# Designing a minibinder against SufT

The target is the bacterial Fe-S protein maturation auxiliary factor SufT.

Target sequence: MTPDEKHALEESIINSLKTVYDPEIPVDVYELGLIYDVVIHDDASVYIKMTLTSPACPVAGTLPGEVEQKAAGVQGVKSAKVELTFEPPWDRTMMSEAAQLELGFM

Starting binder: SRRERAVRRMMRILEKYKLPGEGIDFEKLEMVIRFVLRTYESPEDKLEAFRKPLEKNFGGRAERILREFERVLNQ

The predicted pose of the binder on its target:
Amino acid sequence: MTPDEKHALEESIINSLKTVYDPEIPVDVYELGLIYDVVIHDDASVYIKMTLTSPACPVAGTLPGEVEQKAAGVQGVKSAKVELTFEPPWDRTMMSEAAQLELGFM
Amino acid sequence: SRRERAVRRMMRILEKYKLPGEGIDFEKLEMVIRFVLRTYESPEDKLEAFRKPLEKNFGGRAERILREFERVLNQ
Repeated sequence: MTPDEKHALEESIINSLKTVYDPEIPVDVYELGLIYDVVIHDDASVYIKMTLTSPACPVAGTLPGEVEQKAAGVQGVKSAKVELTFEPPWDRTMMSEAAQLELGFM
Repeated sequence: SRRERAVRRMMRILEKYKLPGEGIDFEKLEMVIRFVLRTYESPEDKLEAFRKPLEKNFGGRAERILREFERVLNQ
């Protein structure tokens, strides 16, 4: 894949991830700052590094699978894998400015 | 559950501090309460996370609400 093709695919993946919402609040996983990295390989396989708002978060059993399924369903993606990490630990300043304002943290 | 009881108790506290005519979005505040309780483990971190949302909605009453929230968190 060319750099321009990877950039276009990355935009499609991010737009797809913006349809994955937290189960308790109307903020998507990308706006919450949960997506640390999106890596697109030359063969169109995709690797996503993500976190949760805490290691004890009850959505740990479901949300990574939803992210993986949404990314894998994007046209042009061969496969998608999600790694759940807590390094660095999530912090609420990682949320978009809009999400911070919506929740009243700004 | 313990979390659900805390949510209900905190919502009752907020209702007590609402003044007539205030356009306070209690549905959003419940979402904020659930988010904070899920996200932070220590009472100190939870209370600090609650401070700004409470100040924006309740102004100077926020400090009294935080003291009542602290009692809920220490049960």

All structures and outcomes here are computed predictions, not laboratory measurements.

## Helices 2 and 3

The first trial puts phenylalanine in place of the binder's Lys52, a helix 3 residue that grazes target Gly104 and Phe105. The modelled interface deteriorates, so the starting design remains the incumbent, the best so far and the base for the next swap. No reliable structure emerges to explain why.

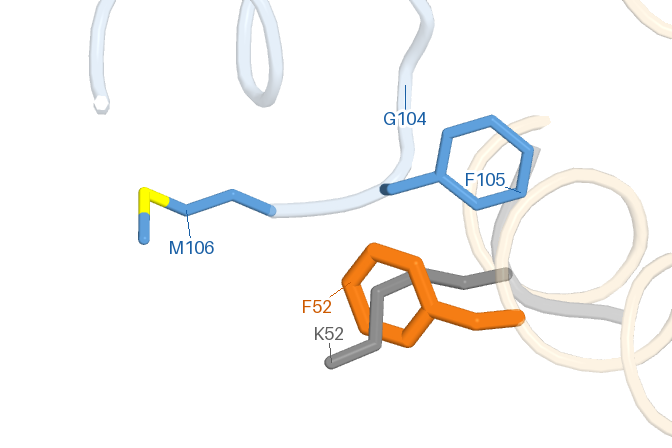
Phenylalanine (orange) in place of Lys52 (gray), with target Gly104, Phe105 and Met106 in blue. Throughout, dashed lines are the polar contacts of just the one model drawn; only those that persist from model to model count as bonds in the text.

Next comes alanine in place of Arg38 on helix 2. The arginine forms salt bridges with target Asp22 and Glu24, makes a backbone hydrogen bond to Ser54, and rests against Cys57 and Pro58. This variant is a far poorer predicted binder. Its placement is uncertain, but alanine cannot pair with acidic side chains, which probably accounts for the loss.

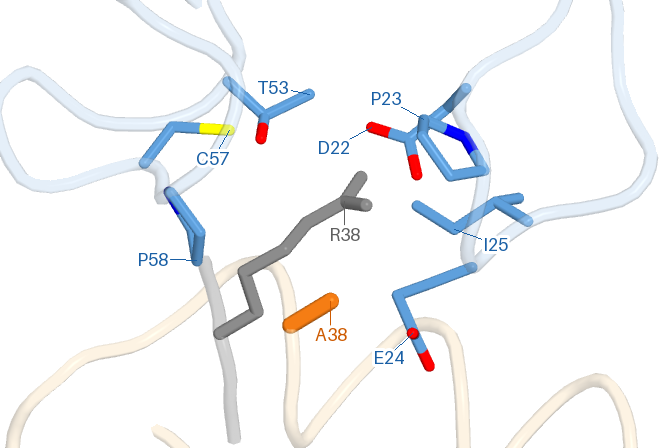
Alanine in place of Arg38, with target Asp22, Glu24 and Cys57.

Leucine is tried in place of Lys56, which lies against target Gly104 and hydrogen-bonds to the backbone of Met106. The swap is predicted to be very harmful. No dependable binding mode results, possibly because leucine's side chain cannot donate that bond.

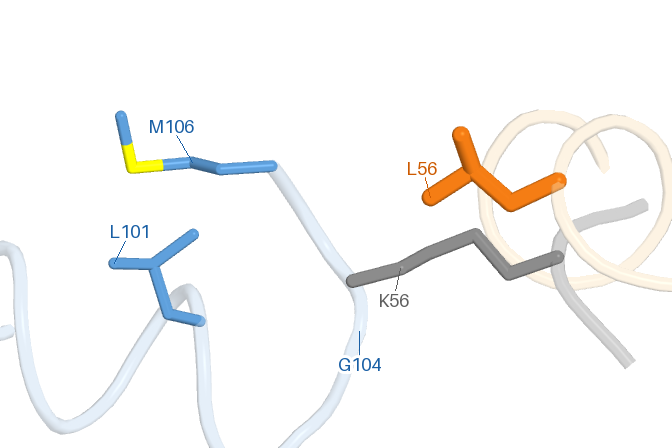
Leucine in place of Lys56, with target Leu101, Gly104 and Met106.

Arginine goes in place of Ala49, which only brushes target Arg92 and Phe105. The modelled interface deteriorates sharply. The new contacts are unclear, though a long, positive side chain could crowd or repel Arg92.

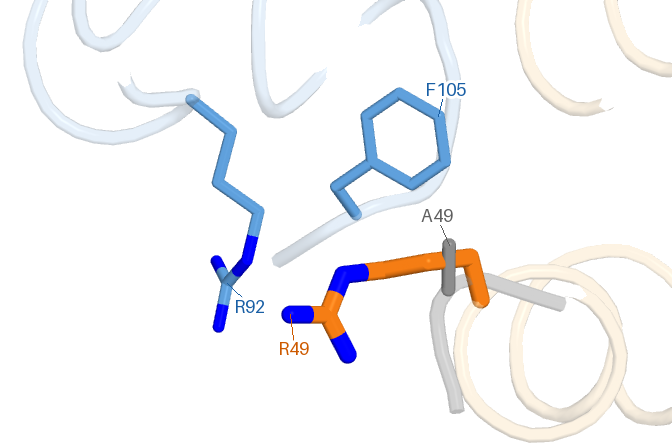
Arginine in place of Ala49, with target Arg92 and Phe105.

On helix 2, leucine takes the place of Phe35, which nestles among target Ile25, Leu32, Thr53, Trp90 and Phe105. The result is a better predicted binder and becomes the incumbent. Leucine keeps all those partners except Leu32. Binder Lys28 and Val32 gain contacts with target Leu103 and Phe105 respectively, while binder Met31 loses target Ile25. The hydrogen bond to target Thr53 passes from binder Thr39 to Arg38. A smaller hydrophobic side chain may let the helix settle more comfortably.

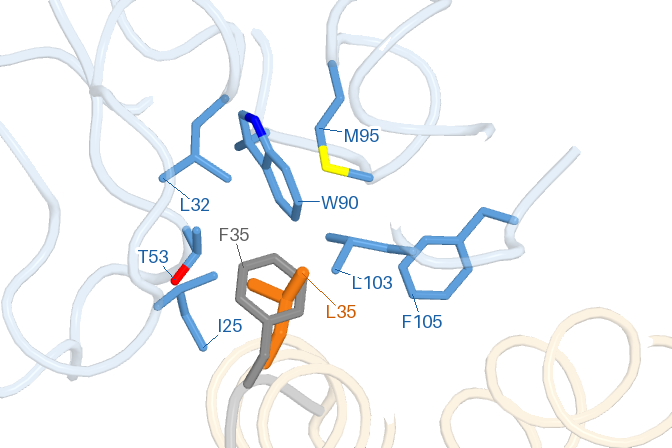
Leucine in place of Phe35, with target Ile25, Thr53, Trp90 and Phe105.

## Helix 1 and the loop after helix 2

A trial on helix 1 puts arginine in place of Ala6, which has no lasting contact with the target. The swap is predicted to be harmless but no real help, and is not kept. Arginine finds no steady partner either, presumably because it sits too far from the target.

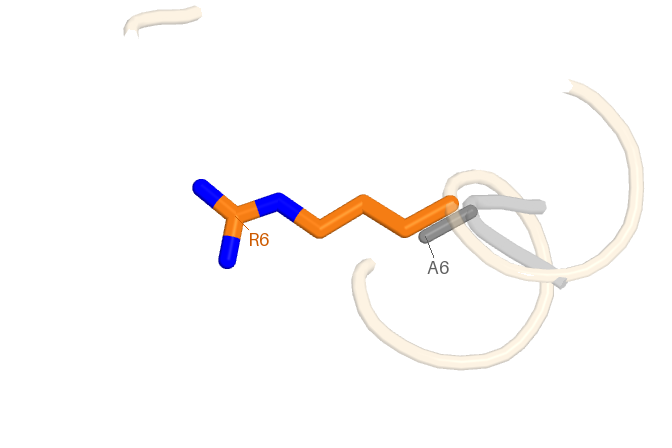
Arginine in place of Ala6, with no target residue near enough to show.

In the loop, leucine goes in place of Tyr40, which hydrogen-bonds to target Asp91 and Arg92, including the latter's backbone. This makes a poorer predicted binder. Leucine merely skims Arg92, and binder Ala49 loses its contact with that residue. New packing elsewhere, such as binder Leu35 against target Met95, apparently cannot make up for the missing hydrogen bonds.

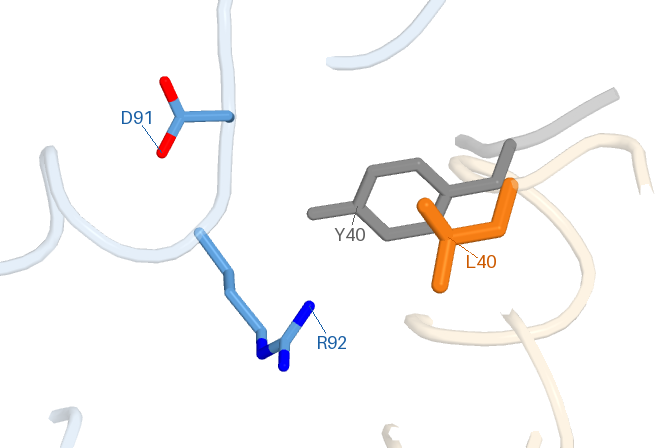
Leucine in place of Tyr40, with target Asp91 and Arg92.

## The hydrophobic patch and its rim

Tryptophan is tested in place of Leu35, which touches target Ile25, Thr53, Trp90 and Phe105. The modelled interface deteriorates badly. Tryptophan trades Thr53 for target Met95, binder Arg38 loses its hydrogen bond to Thr53, and binder Lys28 no longer packs against target Glu102 and Leu103. Since leucine outperforms both aromatic residues, extra bulk here probably disturbs the neighbours' fit.

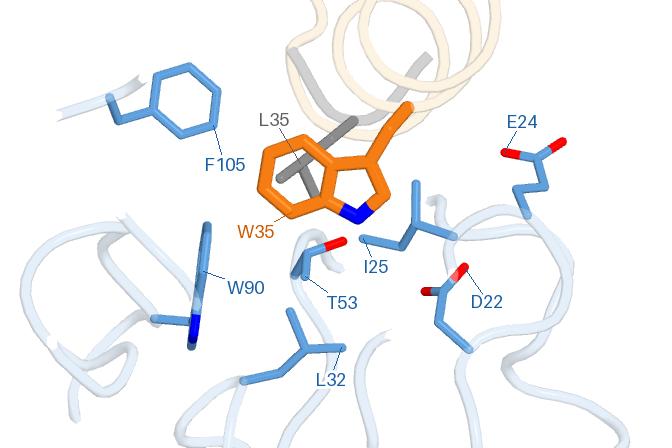
Tryptophan in place of Leu35, with target Ile25, Thr53, Trp90 and Phe105.

A turn earlier on the helix, isoleucine goes in place of Met31, which leans on target Pro26. The modelled interface improves, and the swap is carried forward. Isoleucine touches both Ile25 and Pro26 of the target, and binder Leu35 reaches target Met95, although binder Arg38 loses its backbone hydrogen bond to target Ser54. A branched, less flexible side chain may suit this nonpolar surface.

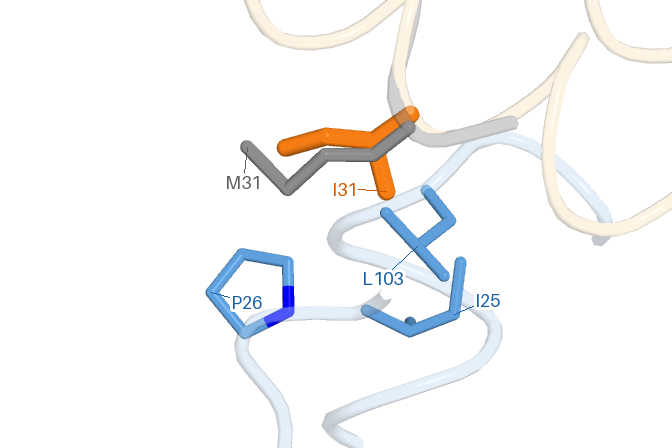
Isoleucine in place of Met31, with target Ile25, Pro26 and Leu103.

The next trial has tryptophan in place of Thr39, which sits against target Trp90. It yields a much poorer predicted binder. The complex cannot be modelled reliably, plausibly because the large ring has no room beside Trp90.

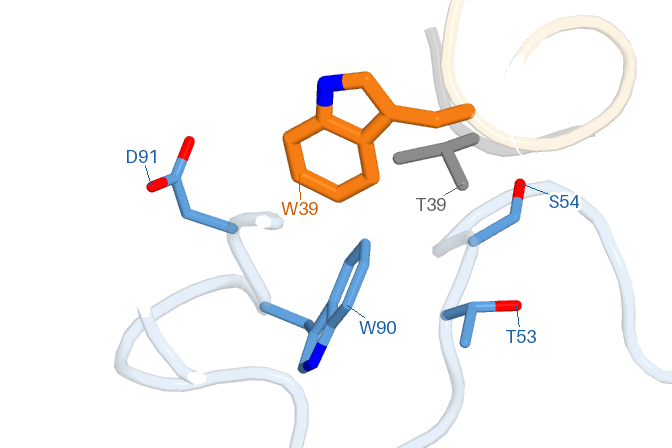
Tryptophan in place of Thr39, with target Thr53, Ser54 and Trp90.

Tyrosine takes the place of Lys56, which still touches target Gly104 and bonds to the Met106 backbone. The predicted harm is large. Tyrosine makes no persistent target contact, and amid other shifts binder Ile31 loses target Ile25. Although tyrosine can donate a hydrogen bond, its rigid ring seems unable to reproduce lysine's geometry, and it lacks the charge.

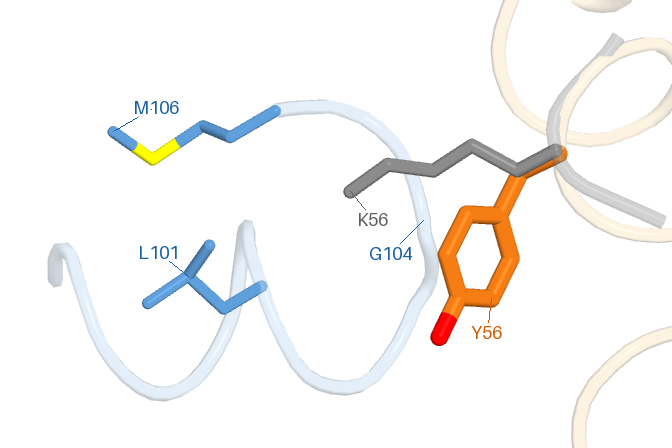
Tyrosine in place of Lys56, with target Leu101, Gly104 and Met106.

Alanine is then tried in place of Thr39, the neighbour of target Trp90. The swap is predicted to be helpful and joins Ile31 and Leu35 in the incumbent. Alanine still touches Trp90, while binder Ile31 and Leu35 lose target Ile25 and Met95 respectively. These contacts do not explain the gain, though a tight space may favor the smaller residue.

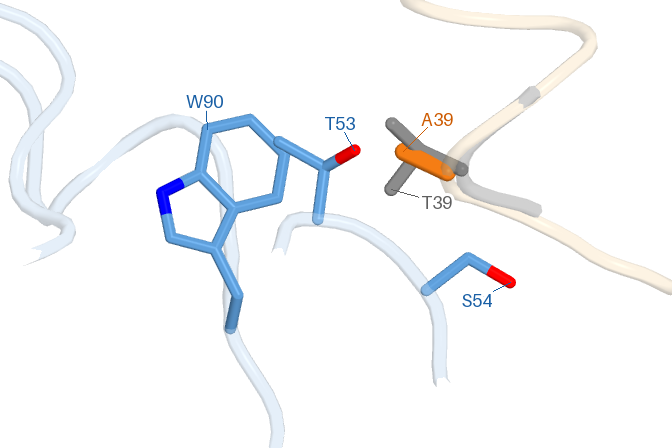
Alanine in place of Thr39, with target Thr53, Ser54 and Trp90.

Leucine follows in place of Ala39, whose methyl group lies by target Trp90. The modelled interface deteriorates greatly, leaving no trustworthy arrangement. As both residues are nonpolar, size is the likely problem.

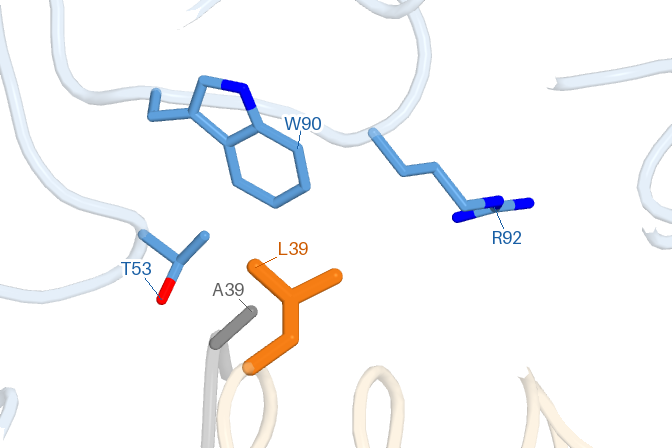
Leucine in place of Ala39, with target Thr53, Trp90 and Arg92.

## Around the target's Gly104 and Trp90

Glutamate goes in place of Pro53, which presses against target Gly104 and Phe105 from helix 3. The variant is a far poorer predicted binder. It has no well-defined position on the target, perhaps because burying a charge against Phe105 is costly.

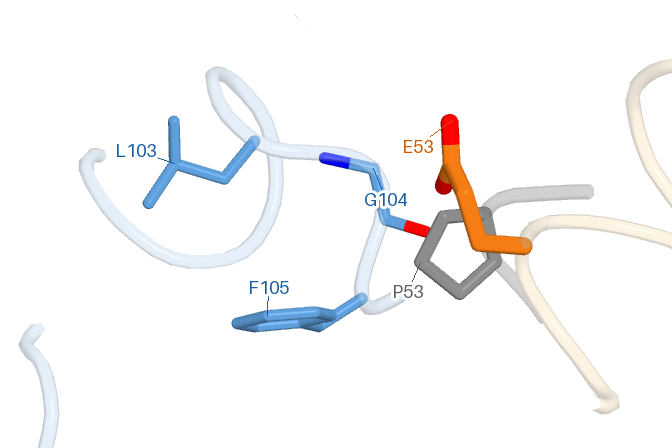
Glutamate in place of Pro53, with target Leu103, Gly104 and Phe105.

Serine is tested in place of Tyr40, the hydrogen-bonding partner of target Asp91 and Arg92. This is predicted to be very harmful. Serine only grazes target Ser54 and Pro55. Binder Glu41 gains a salt bridge to target Arg92, but binder Arg34 loses one to target Glu24, and binder Ala39 parts from target Trp90. A hydroxyl group seems insufficient without tyrosine's reach.

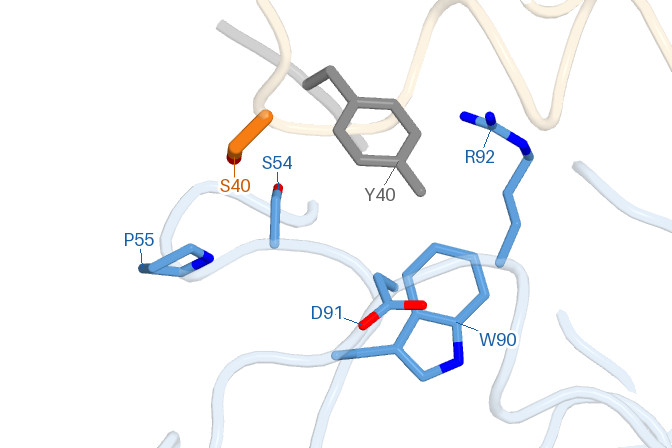
Serine in place of Tyr40, with target Ser54, Pro55, Asp91 and Arg92.

Another trial puts glutamate in place of Lys56, which now rests on target Gly104 and Met106 and retains its hydrogen bond to the latter's backbone. The modelled interface deteriorates. Glutamate makes only faint contact with either residue, probably because its carboxylate cannot stand in for a positively charged donor.

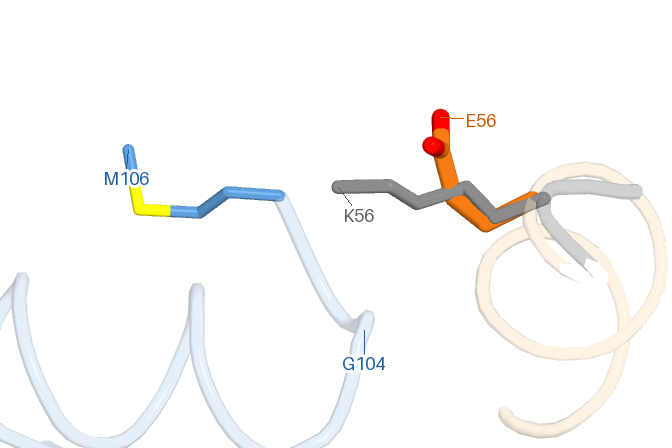
Glutamate in place of Lys56, with target Gly104 and Met106.

Methionine is tried in place of Lys56, with the same target contacts at stake. The outcome is a poorer predicted binder than the incumbent. Methionine scarcely reaches Gly104 and Met106, suggesting that a long, flexible chain is not enough without lysine's amino group.

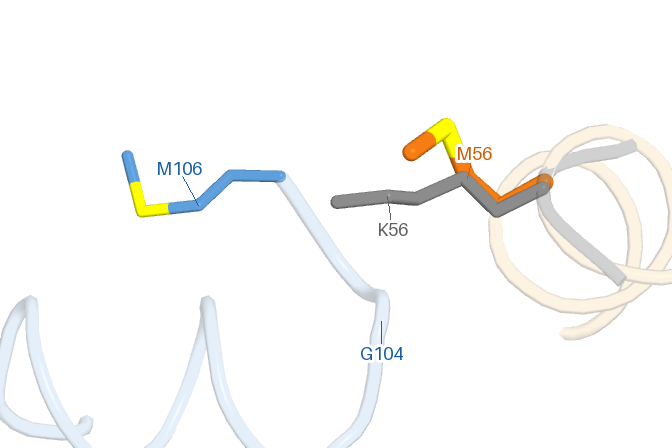
Methionine in place of Lys56, with target Gly104 and Met106.

Glutamate goes in place of Ala39, against target Trp90. The swap is predicted to be severely harmful. No convincing complex forms in the model, consistent with a cramped site where a buried charge would add to the cost.

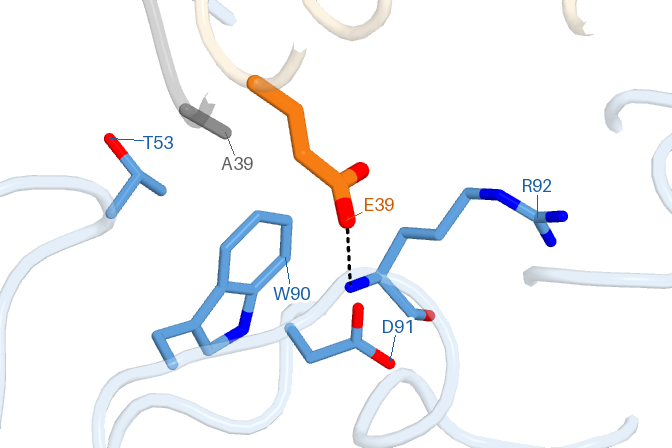
Glutamate in place of Ala39, with target Thr53, Trp90 and Asp91.

## The whole interface

The best design has isoleucine in place of Met31, leucine in place of Phe35 and alanine in place of Thr39. It is a far better predicted binder than the starting design, and its interface is modelled with confidence.

Final binder: SRRERAVRRMMRILEKYKLPGEGIDFEKLEIVIRLVLRAYESPEDKLEAFRKPLEKNFGGRAERILREFERVLNQ

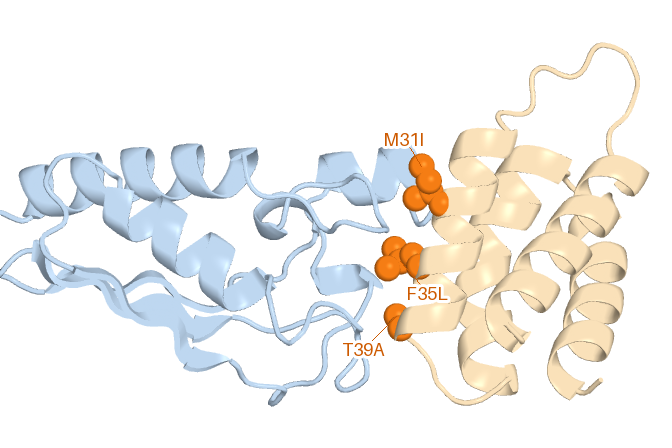
The final complex, with the target pale blue, the binder pale orange and the changed side chains as orange spheres.

The predictions favor compact hydrophobic side chains on binder helix 2: isoleucine at 31 against target Pro26, leucine at 35 among target Ile25, Thr53, Trp90 and Phe105, and alanine at 39 beside Trp90. Binder Val32 and Val36, both untested, join Pro53 in covering target Phe105.

Around this patch, they favor keeping the binder's long polar side chains: Arg38 for target Asp22 and Glu24, Tyr40 for target Asp91 and Arg92, and Lys56 for the backbone of target Met106. Every replacement tried at these positions weakens predicted binding. The predictions also argue against aromatic bulk at binder position 35, larger residues than alanine at 39, arginine at 49, phenylalanine at 52 and glutamate at 53.